Fitting a nanobody to a Moritella TPR repeat protein

How does one binder cover a greasy patch while satisfying the charges around it? The target, a TPR repeat protein from Moritella, presents helices bearing tryptophans and methionines, with aspartate, lysine and arginine nearby. Nonpolar surfaces call for close packing, while charged groups need partners to replace the water they lose.

Target sequence: MQTWKVLMENGNSCFDSKSWQDAEFCYQNAVEQIKQQWDNEPENEELLMAWISAQHNLAAVYEEQGQHYTALRYLTMPHQWMMSLLRGEFVSDSFKALATQGVKVTLMPLLDFSRRHPICESCFDALQVSPEWLADPHPTMH

Starting nanobody: EVQLVESGGGVVQPGRSLRLSCAASGFTFSSYNMHWVRQAPGKGLEWIGYIGTSGSTRYNPSLKSLVTISRDDSTNTLYLQMNSLRAEDTAIYYCAKGSLPGLPSYSIDYLDYWGKGTLVTVSS

All structures and outcomes here are computed predictions, not measurements. Numbering runs sequentially along each chain, with no antibody scheme. Substitutions are always in the binder, and each round is built on and compared with the running best, which changes only when a variant beats it.

Q: Round 1 tries P104F + D112W in CDR3. The P104 backbone hydrogen-bonds to target W81, while D112 has no regular partner. What do two aromatic rings do here?

A: The variant comes out behind in the prediction. It cannot be placed reliably on the target, so contacts offer no explanation.

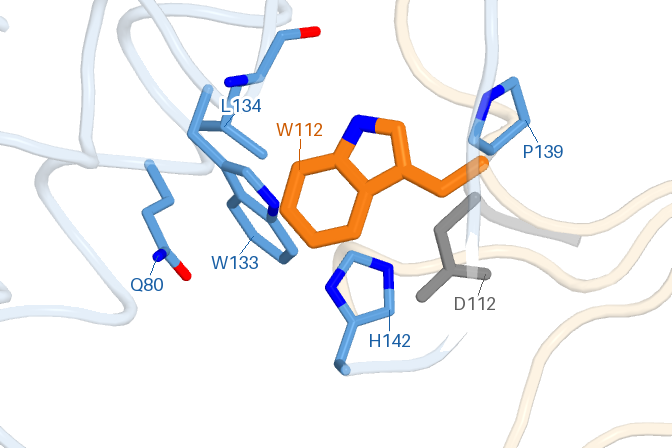
D112W overlaid on the earlier pose, with the old side chain gray, the new one orange and target residues, including Q80, W133 and L134, blue. Dashes in these pictures mark polar contacts in a single prediction; the discussion ignores those that don't recur across predictions.

Q: Round 2 makes L100F + Y113F, also in CDR3. L100 rests against target M77 and W81, and Y113 makes no lasting contact. Which way does this go?

A: It is a better predicted binder and becomes the running best. F100 keeps both partners and adds target Q80 and S84, although binder I108 leaves target F90. Since F113 stays unengaged, broader coverage by F100 is the likely reason, but the substitutions are not separated here.

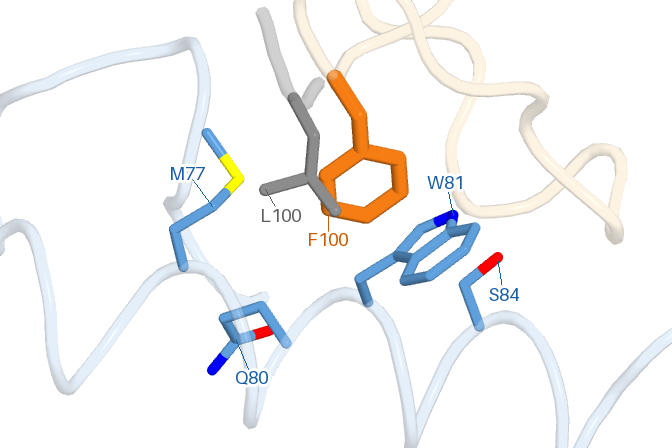
L100F beside target M77, Q80, W81 and S84.

Q: Binder Y110 lies against target M83 and S84 and hydrogen-bonds to R87, while binder L111 has no consistent contact. How does round 3, Y110A + L111I, fare?

A: The prediction puts it behind. A110 only grazes target S84, I111 finds no partner, and the pose shifts, with binder F100 and Y106 losing S84. The tyrosine ring may help seat the loop.

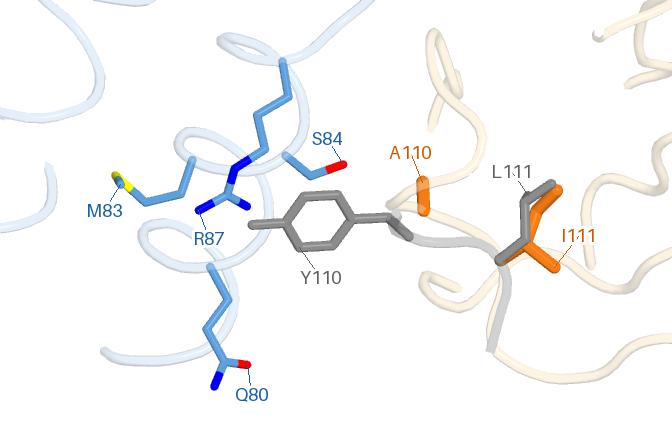
Y110A + L111I with target Q80, M83, S84 and R87.

Q: Round 4 is G52R + S105L. G52 in CDR2 brushes target D39, and S105 in CDR3 brushes target S84. What follows when both grow?

A: A far poorer predicted binder results, with no dependable pose. Crowding at either position is possible, though no contacts are available to show it.

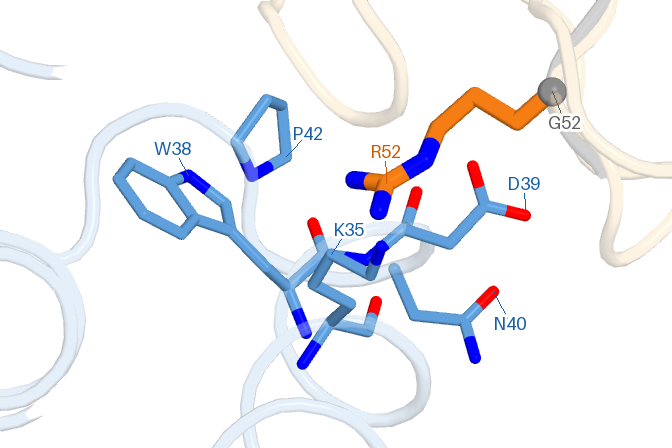
G52R overlaid on the earlier pose, near target K35, W38 and D39.

Q: Round 5 brings S54G + F113Y. S54 hydrogen-bonds to target D39 through both backbone and side chain, and F113 has no settled contact. What would you expect?

A: This one comes out ahead in the prediction, so the running best now carries S54G + L100F, with its original Y113 restored. G54 keeps the backbone bond, and binder G55 and S56 gain bonds to target D39, though some CDR3 contacts lapse. Glycine plausibly lets CDR2 curl around the carboxylate.

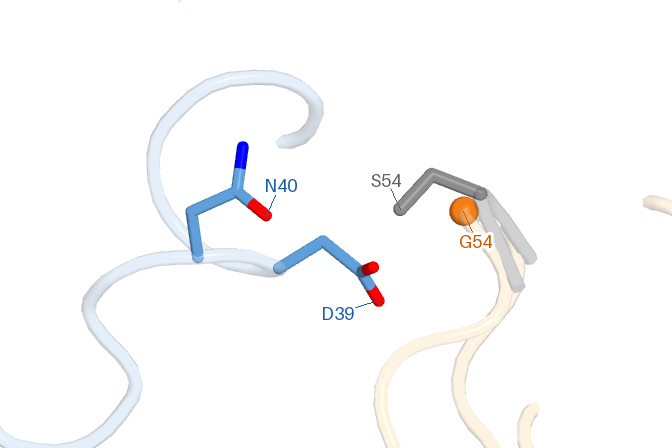
S54G beside target D39 and N40.

Q: In round 6 the substitutions are G52R + S107N. G52 skims target D39, and S107 leans on target R87. How does the pair compare?

A: It falls far behind in the prediction. R52 forms a salt bridge with target D39 and N107 bonds to the target R87 backbone, but the binder moves, and its T53, G54 and G55 lose their backbone bonds to D39. The salt bridge apparently cannot repay that loss.

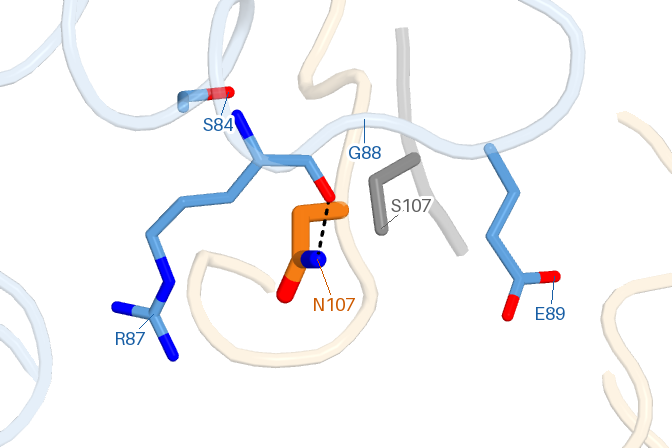
S107N with target S84, R87, G88 and E89.

Q: The binder's T53 backbone bonds to target D39, and its R58 forms a salt bridge with target E43. What comes of T53I + R58G in round 7?

A: Predicted binding is much poorer. I53 retains the backbone bond, but the bridge disappears, the pose changes and binder P104 leaves target W38. Losing the arginine is a likely cause, though I53 may contribute.

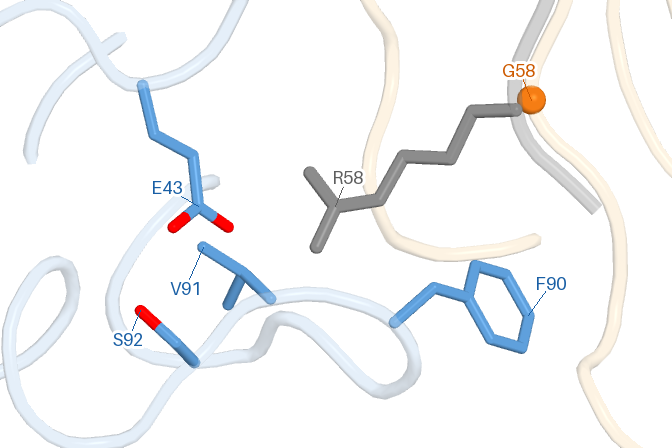
R58G near target E43, F90, V91 and S92.

Q: Round 8 tests F100T + Y106A. F100 covers target M77, Q80, W81 and S84. Y106 nestles among target W81, S84, L85, V91 and F95, and its backbone bonds to that of E89. Where does this land?

A: Far behind in the prediction, and without a trustworthy pose. Removing both rings probably strips away too much nonpolar packing.

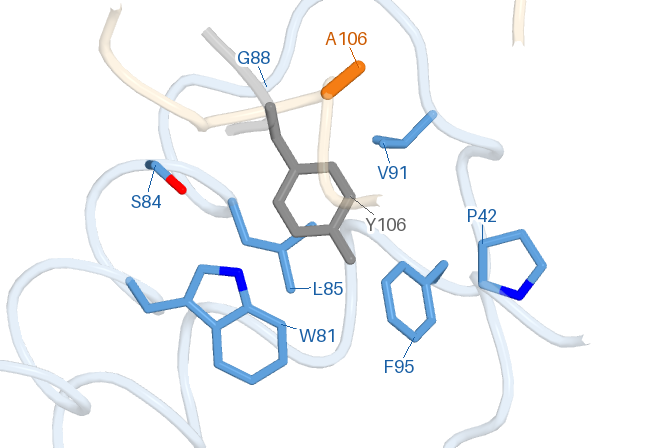
Y106A overlaid on the earlier pose, among target W81, L85, V91 and F95.

Q: Round 9 combines G54S + Y110G. G54 offers its backbone to target D39, and Y110 sits on target Q80, M83 and S84. Ahead or behind?

A: Behind, in the prediction. S54 regains its side-chain bond to target D39, but binder G55 and S56 lose their bonds to it, and G110 scarcely reaches target S84. Both substitutions may cost something.

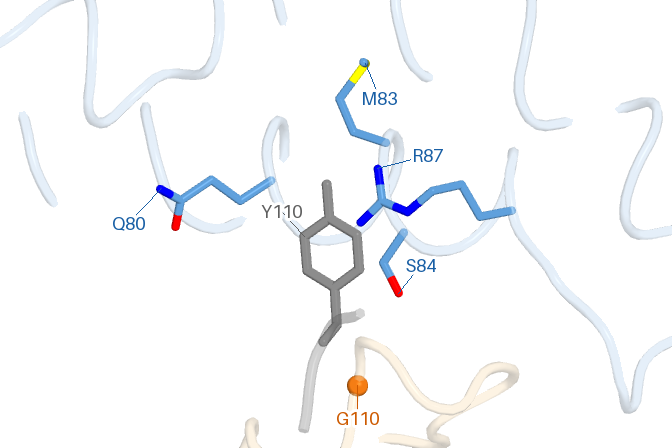
Y110G with target Q80, M83, S84 and R87.

Q: Binder L103 touches target W38, W51 and W81, and binder Y110 still lies on target Q80, M83 and S84. What does round 10, L103P + Y110D, give?

A: A poorer predicted binder. P103 meets the same tryptophans, while D110 bonds to target S84 and pairs with R87 but leaves Q80 and M83. The new polar contacts may not replace the ring's packing, or proline may strain the loop.

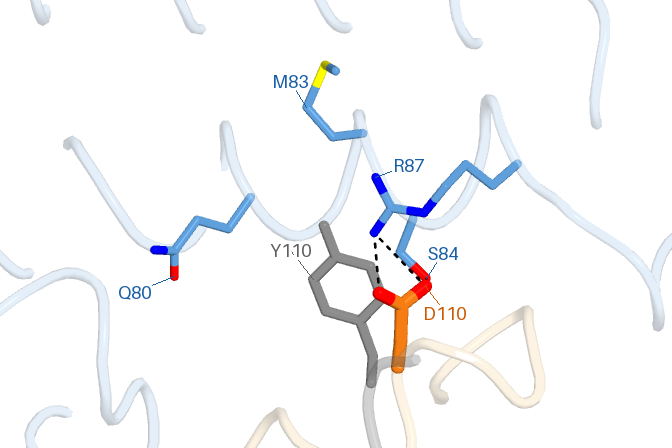
Y110D with target Q80, M83, S84 and R87.

Q: Round 11 makes G52P + G54Q. G52 lightly touches target D39, and the G54 backbone bonds to it. How does the design respond?

A: It comes out behind in the prediction. P52 has no stable contact, Q54 only brushes target D39, and binder T53, G55 and S56 lose bonds to it as the pose moves. This turn seems to depend on the small size or flexibility of glycine.

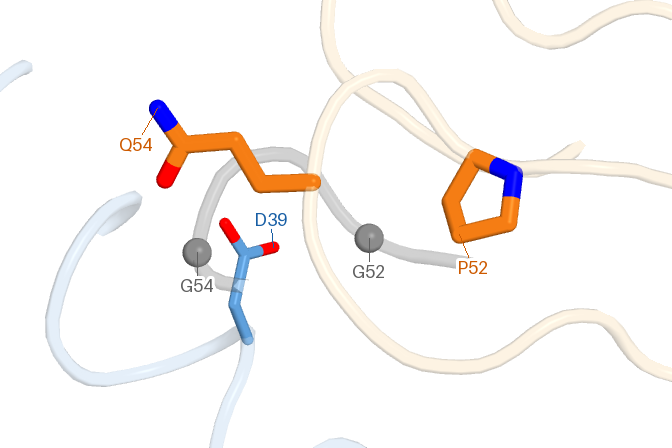
G52P + G54Q beside target D39.

Q: Round 12 tries L103N + P104A. L103 sits among target W38, W51 and W81, while P104 touches target W38 and bonds through its backbone to W81. What happens?

A: The variant is a far poorer predicted binder, and its placement is uncertain. A polar amide probably suits the tryptophans badly, and alanine may loosen a turn that proline holds.

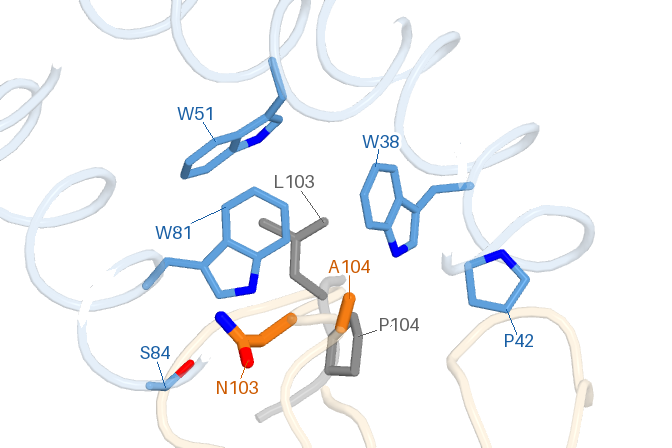
L103N + P104A overlaid on the earlier pose, near target W38, W51 and W81.

Q: Binder P101 rests on target M77, and binder Y106 occupies its site among target W81, L85, V91 and F95. What about P101R + Y106A in round 13?

A: The prediction leaves it far behind, with no reliable pose. Y106A is shared with round 8, which casts suspicion on losing that ring, although neither round isolates it.

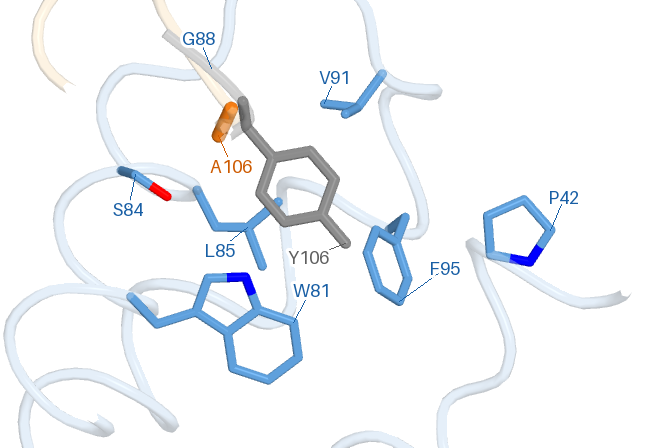
Y106A overlaid on the earlier pose, with target W81, S84, L85 and V91.

Q: Round 14 is N33Y, in CDR1, where the asparagine has no regular target contact. Does it matter?

A: Yes, it is a better predicted binder, and N33Y joins the running best. Y33 hydrogen-bonds to target D39, presumably thanks to its longer reach. Binder N60 and P61 also settle on target F90, and the binder's P101 backbone bonds to target K35. These gains seem to outweigh losses that include binder G55's bond to target D39.

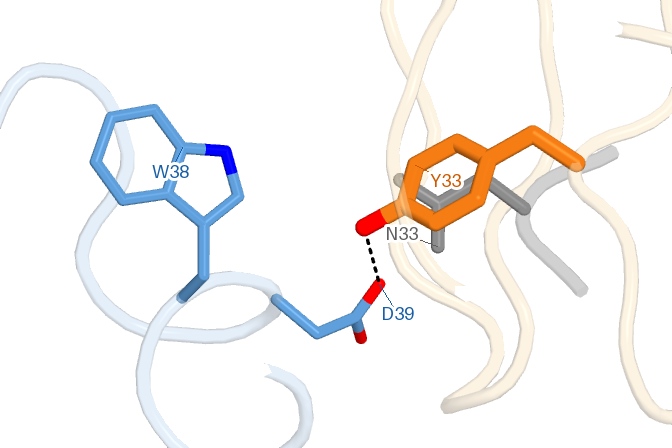
N33Y beside target W38 and D39.

Q: Round 15 takes S105L alone. The serine only grazes target S84. What does leucine do?

A: It makes a much poorer predicted binder. L105 hardly touches target W81 and S84. Despite some gains elsewhere, binder F100, P104 and Y106 lose their packing on target S84, W38 and W81, respectively. The extra bulk probably disturbs how CDR3 sits.

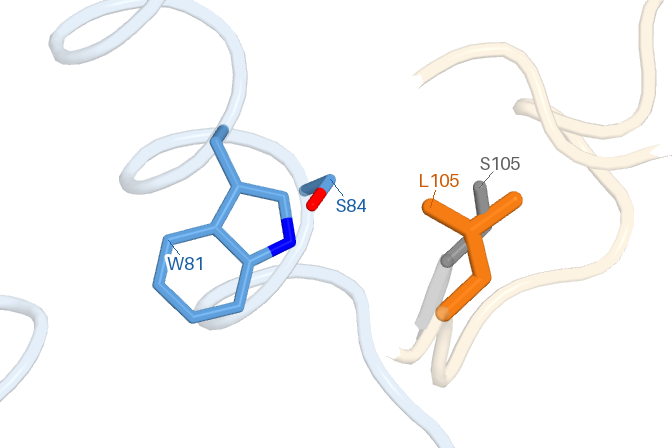
S105L beside target W81 and S84.

Q: Round 16 pairs F100Y + P101F. F100 now contacts target Q80, W81, S84 and L134, and the P101 backbone bonds to target K35. How does this rank?

A: It comes out far behind in the prediction. No clear pose emerges, so the added hydroxyl, the added bulk and the lost proline all remain possible causes.

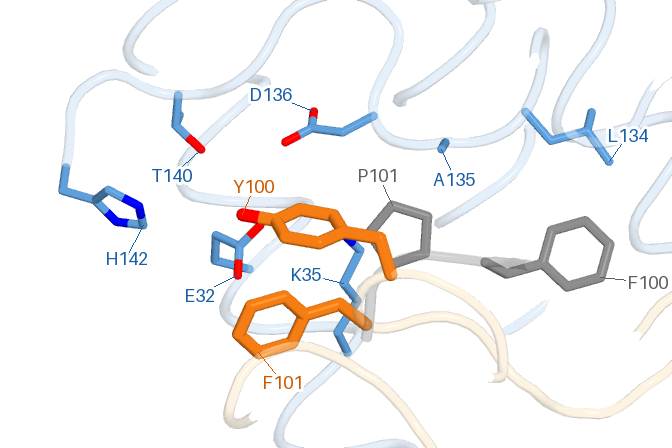
F100Y + P101F overlaid on the earlier pose, near target K35, L134 and A135.

Q: Binder Y33 hydrogen-bonds to target D39. What is the effect of Y33I in round 17?

A: Predicted binding is poorer. I33 has no lasting contact, and binder R58, N60 and P61 lose their hold on target F90. Tyrosine's reach and hydroxyl appear to matter more than hydrophobicity alone.

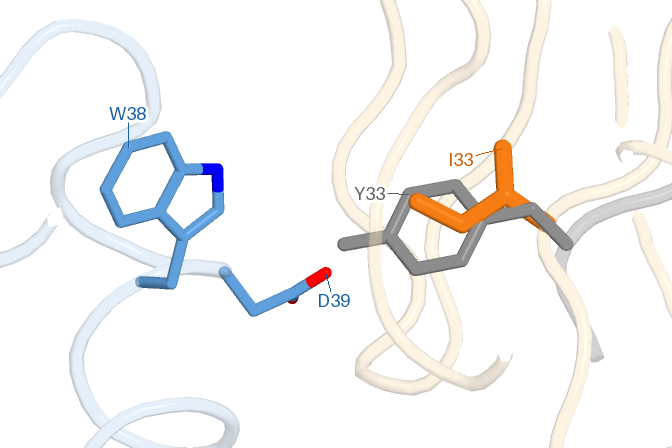
Y33I beside target W38 and D39.

Q: Round 18 tries L103W + P104L. L103 contacts target K35, W38, W51 and W81. P104 lies against target W38 and W81, with a backbone bond to the latter. What do larger nonpolar side chains bring?

A: A far poorer predicted binder, which cannot be positioned with confidence. Tryptophan may overfill the space, or the loop may lose its shape without proline.

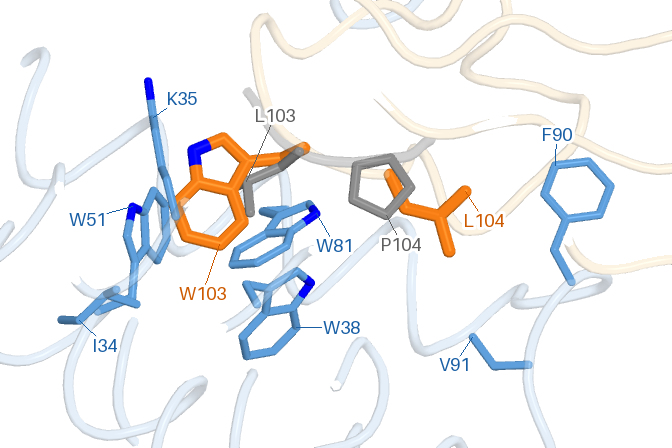
L103W + P104L among target K35, W38, W51 and W81.

The overall best is the round 14 design, carrying N33Y + S54G + L100F. It comes out far ahead of the start in the prediction, with a confidently modelled interface.

Final nanobody: EVQLVESGGGVVQPGRSLRLSCAASGFTFSSYYMHWVRQAPGKGLEWIGYIGTGGSTRYNPSLKSLVTISRDDSTNTLYLQMNSLRAEDTAIYYCAKGSFPGLPSYSIDYLDYWGKGTLVTVSS

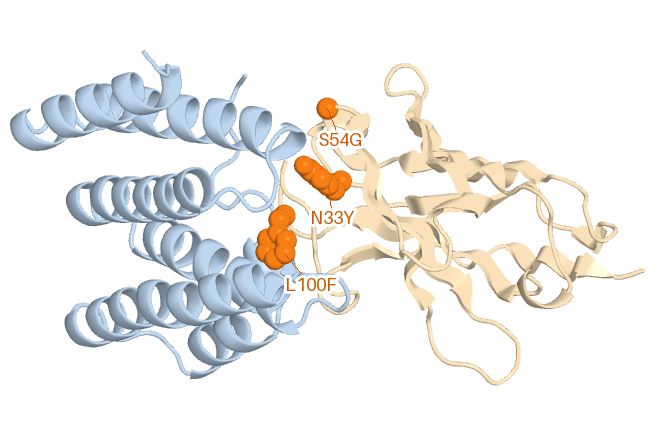
The whole final complex, with the target pale blue, the binder pale orange and side chains that differ from the start as orange spheres.

So what does this target want? The predictions favor a CDR3 that fits closely around target W81 and its neighbours: phenylalanine at binder position 100, leucine at 103 among the tryptophans, and tyrosines at 106 and 110. Prolines at 101 and 104 and a small serine at 105 probably keep those side chains in place. Most of these positions change only in pairs, so their individual shares remain uncertain.

Around that core, the predictions favor hydrogen bonds to target D39 from binder Y33 and from a compact CDR2 turn containing G52, G54 and S56. Binder D109 supplies a negative charge for target R87, while binder W47, R58, N60 and P61 gather around target F90. The predictions disfavor bulk at binder positions 52 and 105, removal of the aromatic rings that meet the target, and new salt bridges gained at the expense of backbone bonds or close packing.